The target is the bacterial zinc-dependent sulfurtransferase SufU.

Target sequence: MSEPDREFAALDWLYQEIILDHYKRPRNFGTLEAPDVAVEEENPFCGDRILLHLKADGTRIADIRFSGRGCAISQASASMMTERVKGMDLEDALRFAEEFRQMMRGEKPFPPEGALEDLDALRGVREFPVRIKCATLAWDLLQRSLAQLLEAKEG

Starting minibinder sequence: PSLSERIYDAVKSEGKRVFREEKDPQERNNKLILIALAAYNAMRRGLLSKKDFEKLRDLFISLM

Backbone model:
């Protein structure tokens, strides 16, 4: 076995492992029977399709599920997103989603390594502009879901 | 060849192999982005220069 093969394999496990874990073992995958909001979006460039179900309890995200099909990046990002925002205040989650989307688009710096936990594994996607939408798709859906929930509460 | 040169060659070779051999465009691009992110992580750890990563990045963009 050559040294390049060993070195390549060793490097694979750091951030590929985190992304692969979320891809193979997605958190909060599925649907809710009675969601407060259901939204769906397709990335027309790569054909990724994500459905998001969200249920609120007062001002917090009580439950959140995603389903659909997509690349490892969009599926892992959705898995990480649901894990991060479950239980969050609706307005805090909305602000965080906008900040993360800004980070991915290069409009805001990523915080130091480790501060975003598993989401830090997506940092390198910024180097591949056509794949940035893969990383932000679930967050776009979250923003739309939260906007709908907050609009409904204003009544 | 240096460790950095071996990593560069391995990433490049694996990317080109996946491009040639993986028939399904979605699975091909899925594998390519994961290899490209491994190269990004190698650069962050000081195992590839920024310049060498940028060459690999440009290659992988052209393959995807």
């Amino acid at each position: 076995m050559s040294e390049p093969d060993r070195e390549f394999a060793a490097l694979d496990w750091l951030y590929q492992e985190i992304i692969l874990d979320h891809y193979k073992r997605p958190r909060n995958f599925g649907t809710l029977e009675a969601p407060d909001v259901a939204v769906e979006e397709e990335n027309p460039f790569c054909g990724d399709r994500i459905l998001l179900h969200l249920k609120a309890d007062g001002t917090r995200i009580a439950d959140i599920r995603f389903s659909g099909r997509g690349c490892a990046i969009s599926q892992a990002s959705a898995s990480m997103m649901t894990e991060r925002v479950k239980g969050m205040d609706l307005e805090d989650a909305l602000r965080f989603a906008e900040e993360f989307r800004q980070m991915m688009r290069g409009e805001k710096p990523f915080p130091p390594e480790g501060a975003l936990e598993d989401l830090d594994a997506l940092r390198g996607v910024r180097e591949f502009p056509v794949r940035i939408k893969c990383a932000t798709l679930a967050w776009d859906l979250l923003q739309r879901s939260l906007a709908q929930l907050l609009e409904a509460k204003e009544g | 060849p240096s460790l950095s040169e071996r990593i560069y060659d391995a990433v490049k070779s694996e990317g080109k192999r996946v491009f040639r051999e993986e028939k399904d465009p979605q699975e091909r691009n899925n594998k390519l982005i994961l290899i490209a992110l491994a190269a990004y992580n190698a650069m962050r750890r000081g195992l590839l220069s920024k310049k060498d990563f940028e060459k690999l990045r440009d290659l992988f963009i052209s393959l995807m």

All structures and binding outcomes described here are computed predictions, not measurements.

In the first trial, the N30→A variant is predicted to be a far worse binder than the starting design, which remains the baseline. N30, in the binder's second helix, rests against target A72 and hydrogen-bonds to its backbone. Alanine only grazes that residue, and binder I33 also loses contact with target R131. The missing hydrogen bond is a likely cause.

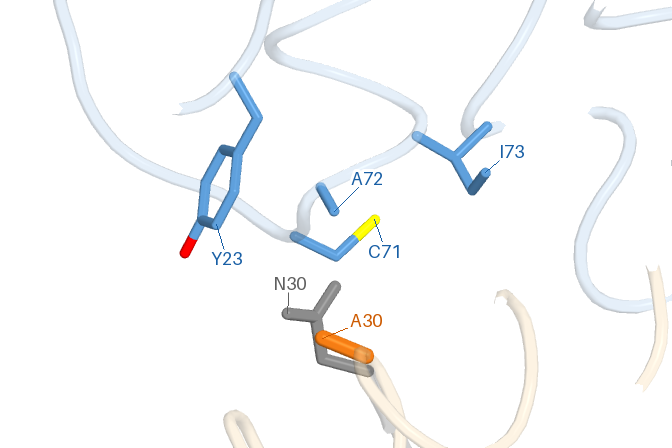
N30→A beside target Y23, C71, A72 and I73, with the old side chain in gray, the new in orange and target residues in blue. Only one of the repeated predictions is pictured each time, with dashes for its possible hydrogen bonds; the text counts only contacts that most of the models share.

A36→I, also in the second helix, renders the modelled binder stickier toward the target and becomes the baseline. Both side chains lie against target F128, but isoleucine plausibly covers more of the ring. The binder also shifts: its E14 and E27 gain hydrogen bonds to target Y15 and Y23, while some packing on target F8, E127 and R131 is lost. The benefit may therefore be partly indirect.

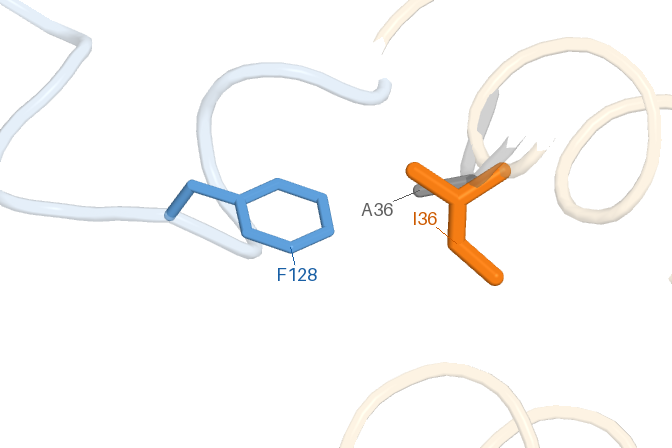
A36→I beside target F128.

Judged against the baseline, R45→K confers no real change in predicted binding and is not kept. The arginine, in the second helix, forms a salt bridge with target E7, whereas lysine finds no lasting partner. The hydrogen bond from binder E27 to target Y23 also disappears, suggesting that neither interaction contributes much.

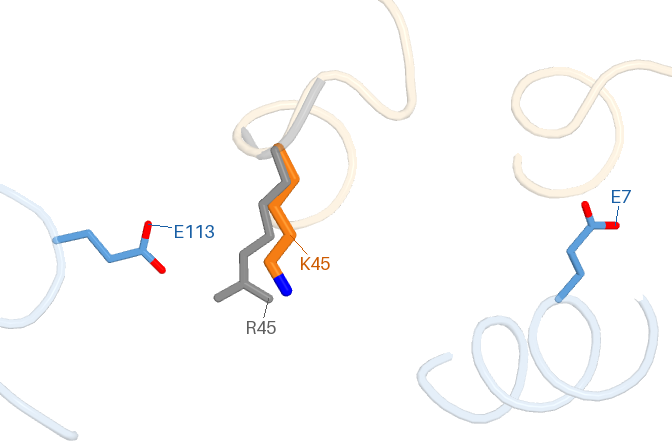
R45→K with target E7 and E113.

The L34→Y variant is predicted to be a much poorer binder than the baseline. L34, midway along the second helix, nestles against target Y15, I19 and L20, and its backbone hydrogen-bonds to that of target Q16. With tyrosine, the binder cannot be placed reliably, so the new contacts are unknown. The ring may be too bulky for this hydrophobic site.

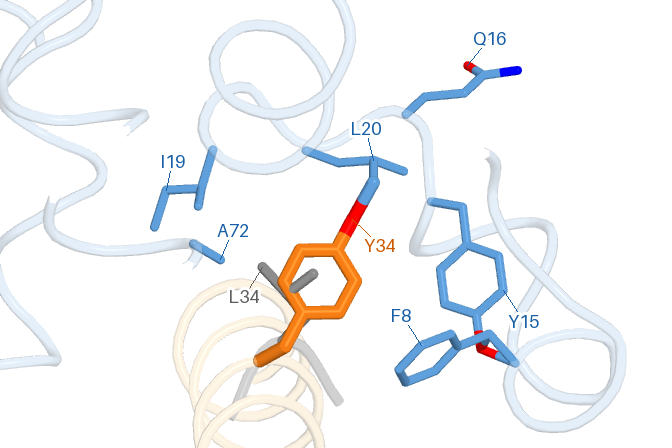
L34→Y among target F8, Y15, Q16, I19, L20 and A72.

Together, F19→Y, I33→M and A42→K make the binder adhere better in the prediction, and all three enter the baseline. In the second helix, the flexible M33 keeps contact with target F128 and trades target I73 for R131. Binder position 42 moves from target F8 to W13, where lysine both packs and hydrogen-bonds to the backbone. In the first helix, binder A10 also meets W13, while position 19 has no stable target contact before or after. No single mutation can be credited.

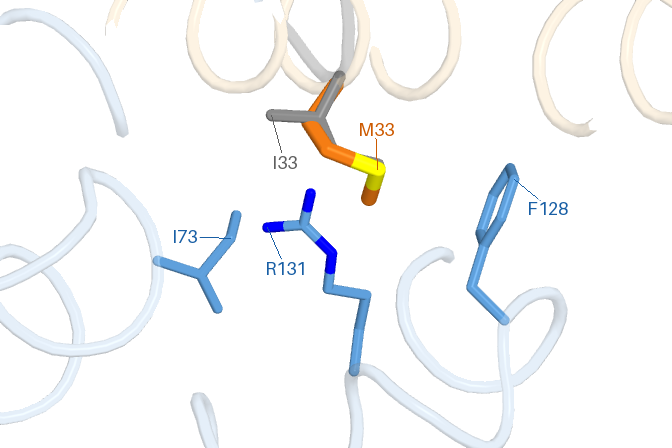
I33→M with target I73, F128 and R131.

Relative to this baseline, Q26→N, L34→I and R57→N confer greatly diminished predicted binding. Shortening binder Q26 ends its faint contact with target G70 and C71. N57, in the third helix, still touches target F128 but loses the arginine's salt bridge to target E127. Binder I34 retains the backbone hydrogen bond, but its packing shifts from target I19 to Q16 and A72. Either the lost charge pair or the altered branching could be responsible.

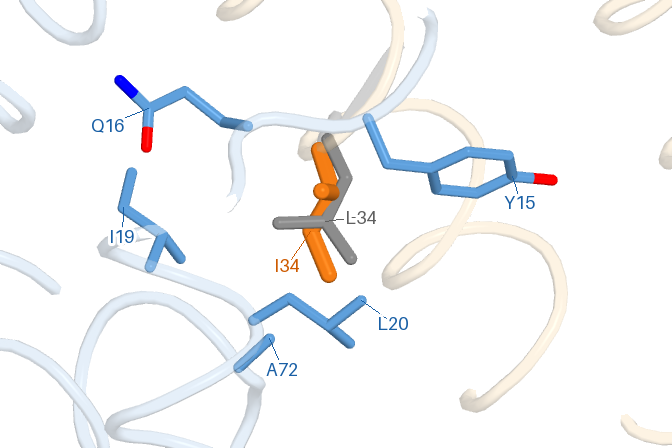
L34→I among target Y15, Q16, I19, L20 and A72.

The variant carrying N30→D, N41→D and R44→H, all in the second helix, is expected to be about as good a binder as the baseline and is not adopted. Aspartate at 30, similar in shape to asparagine, preserves the hydrogen bonds to target Y23 and the A72 backbone. Binder D41 turns a glancing contact with target Q16 into a hydrogen bond, and H44 lies against target R123 without the arginine's like charge. These apparent gains bring no net benefit.

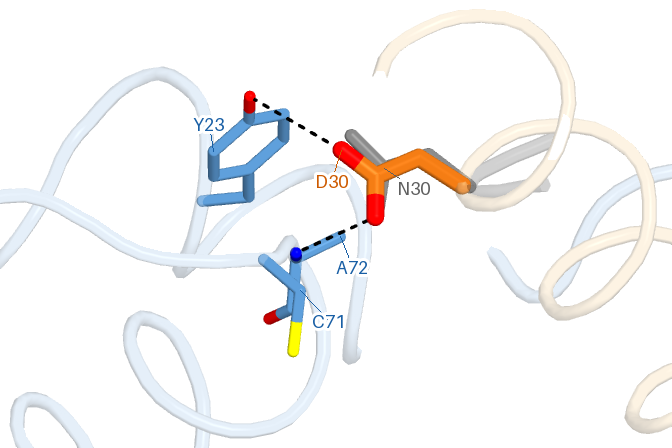
N30→D with target Y23, C71 and A72.

Combining N30→D, M33→I and K42→A renders the modelled binder far less sticky. The binder shifts, and its D30 now forms a salt bridge with target R131 in place of the hydrogen bonds to target Y23 and A72. Binder I33 regains target I73, while A42 touches target W13 without a hydrogen bond. Binder K31 and L34 both lose target Y15. Since D30 is tolerated in the preceding trial, the two reversions are the likelier cause, though neither is isolated.

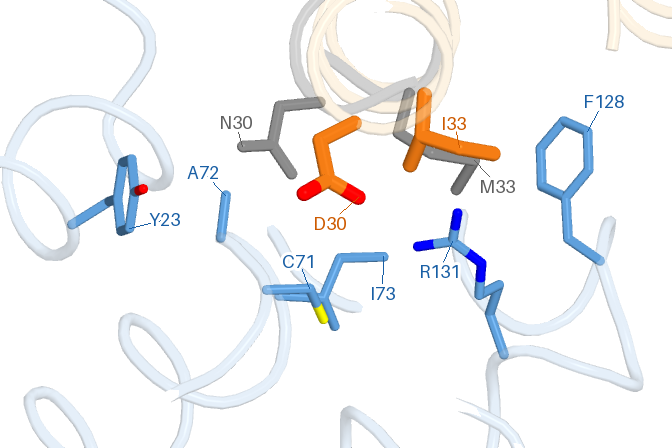
N30→D and M33→I with target Y23, C71, A72, I73, F128 and R131.

Compared with the baseline, N30→S leaves predicted binding essentially unchanged and is not retained. Serine gives up the hydrogen bond to target Y23 but keeps the one to the A72 backbone, and binder Q26 settles against target G70 and C71. Set beside the alanine result, this suggests that the bond to A72 is the one that matters.

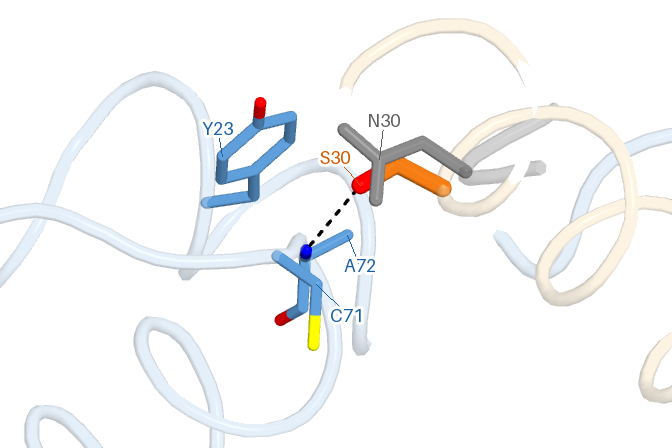
N30→S with target Y23, C71 and A72.

The K42→Y variant is predicted to bind about as well as the baseline, so lysine stays. Tyrosine reproduces both the packing on target W13 and the hydrogen bond to its backbone. A positive charge appears unnecessary here.

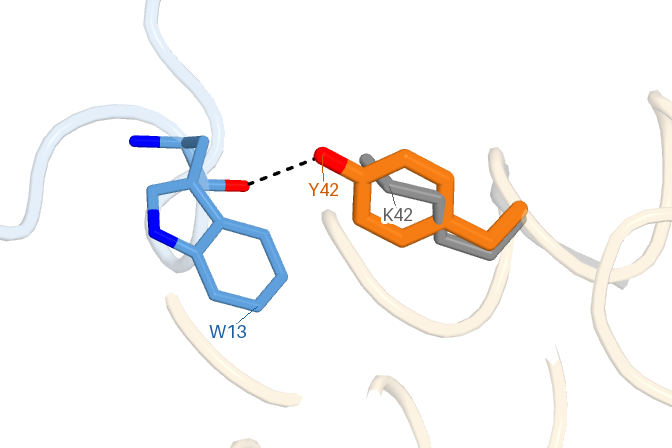
K42→Y beside target W13.

Q26→N, I36→M and K42→A together weaken the binder's computed hold on the target. Binder M36 still lies on target F128, but N26 no longer brushes target G70 and C71, and binder positions 42 and 10 both lose target W13. Release of this tryptophan is a plausible explanation, although methionine may also fit F128 less well than isoleucine does.

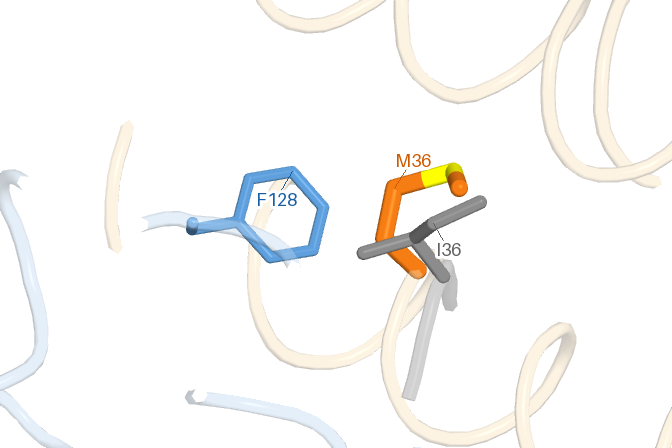
I36→M beside target F128.

Judged against the baseline, K42→F confers no appreciable change in predicted binding and is set aside. Phenylalanine rests on target W13, but its side chain cannot make the lysine's hydrogen bond. That bond thus seems dispensable, and what lysine, tyrosine and phenylalanine share is enough nonpolar surface to lie along the tryptophan.

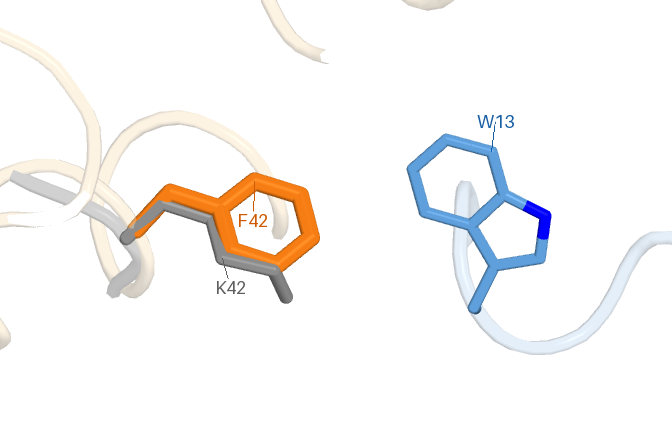
K42→F beside target W13.

The L34→E variant is predicted to be a far worse binder than the baseline. As with tyrosine, no dependable bound arrangement emerges. Glutamate would put a charge where leucine meets target Y15, I19 and L20, and stripping water from a carboxylate in such nonpolar surroundings is probably too costly.

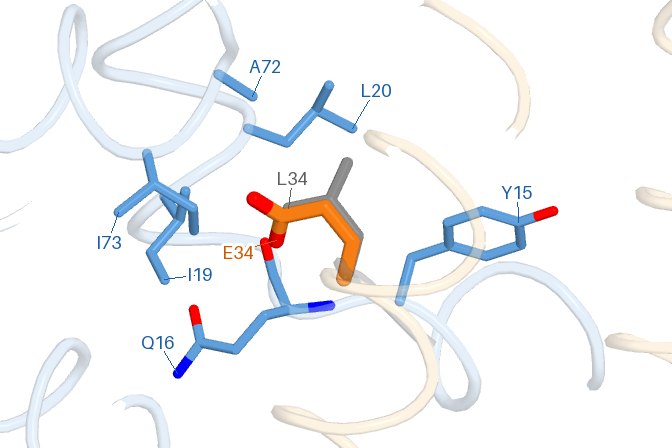
L34→E laid onto the baseline's pose, with target Y15, Q16, I19, L20, A72 and I73.

R45→N leaves the modelled binder about as sticky as before and is not carried forward. In the current baseline, binder R45 has no persistent target contact, and asparagine makes none either. In the first helix, binder R6 gains target L11 while A10 loses target W13, with no evident net effect.

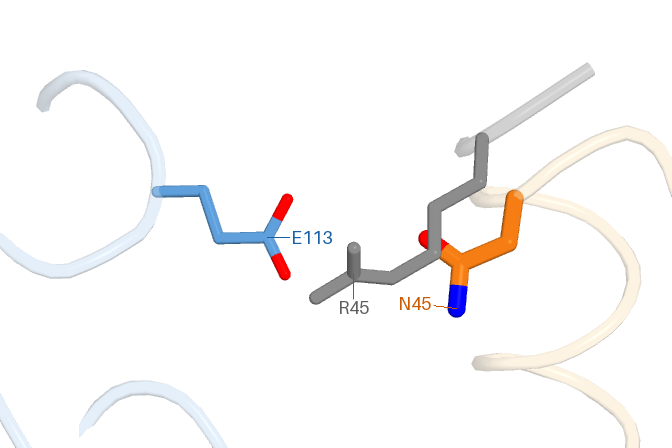
R45→N with target E113.

Set against the baseline, R44→E makes little difference to predicted binding, and arginine is kept. Glutamate replaces a like-charge encounter with target R123 by a salt bridge, but it also sits near the negative target E113. The two effects may cancel. A new hydrogen bond from binder Y40 to target R126 does not tip the balance.

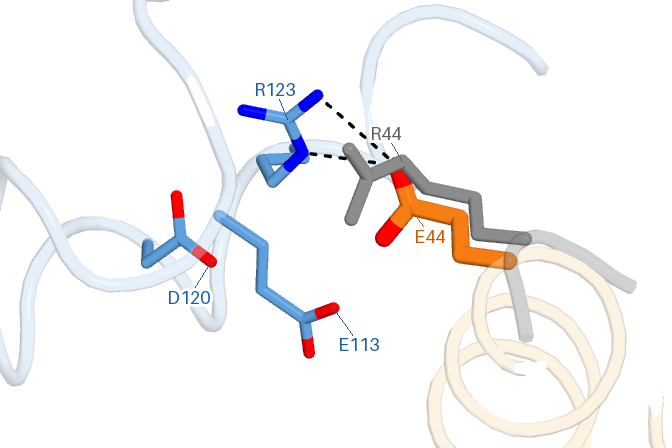
R44→E with target E113, D120 and R123.

The variant with N41→D, K42→D and D52→E is expected to be a worse binder than the baseline. Binder D41 again hydrogen-bonds to target Q16, and position 52, in the third helix, makes no stable target contact in either form. The short, charged D42 loses target W13, and binder M33 loses target R131. Position 42 is the most plausible source of the decline, though the mutations are not separated.

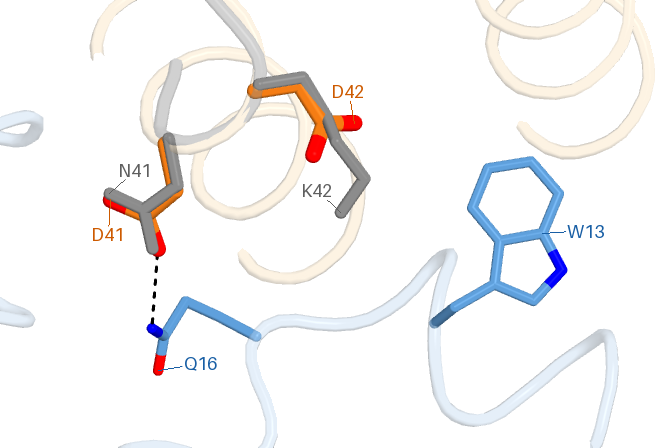
N41→D and K42→D with target W13 and Q16.

R44→L renders the binder neither more nor less sticky in the prediction, and the baseline stands. Leucine keeps the packing on target R123 while removing the like charge, which suggests that this repulsion costs little.

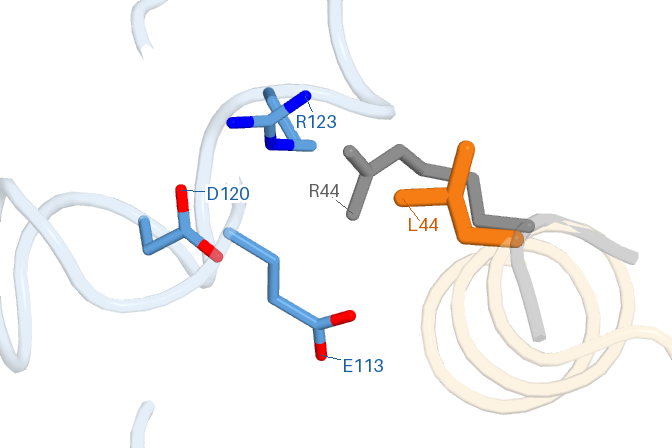
R44→L with target E113, D120 and R123.

The best design overall comes from the fifth trial. It carries F19→Y, I33→M, A36→I and A42→K, has a confidently modelled interface, and is predicted to bind far better than the starting design.

Final sequence: PSLSERIYDAVKSEGKRVYREEKDPQERNNKLMLIILAAYNKMRRGLLSKKDFEKLRDLFISLM

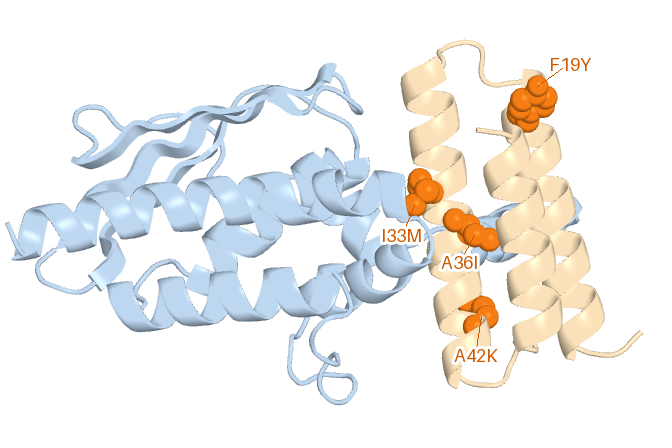
The final complex, with the target in pale blue, the binder in pale orange and the side chains that differ from the start as orange spheres.

The predictions favor a binder whose second helix carries the interface through closely fitted hydrophobic side chains and a polar anchor. Binder position 34 is best served by leucine against target Y15, I19 and L20. Position 30 calls for a small polar side chain, such as asparagine or serine, that can hydrogen-bond to the backbone of target A72. Against target F128, isoleucine is preferred to alanine at binder position 36, accompanied in the best design by M33 and by R57, which also pairs with target E127, although neither of these is tested alone. Binder position 42 suits a long or aromatic side chain that reaches target W13.

The predictions disfavor tyrosine or glutamate at binder position 34 and alanine at 30, and, on the evidence of combined mutations only, alanine or aspartate at 42. Binder positions 44 and 45 tolerate every substitution tried, so adjusting their charge is expected to offer little.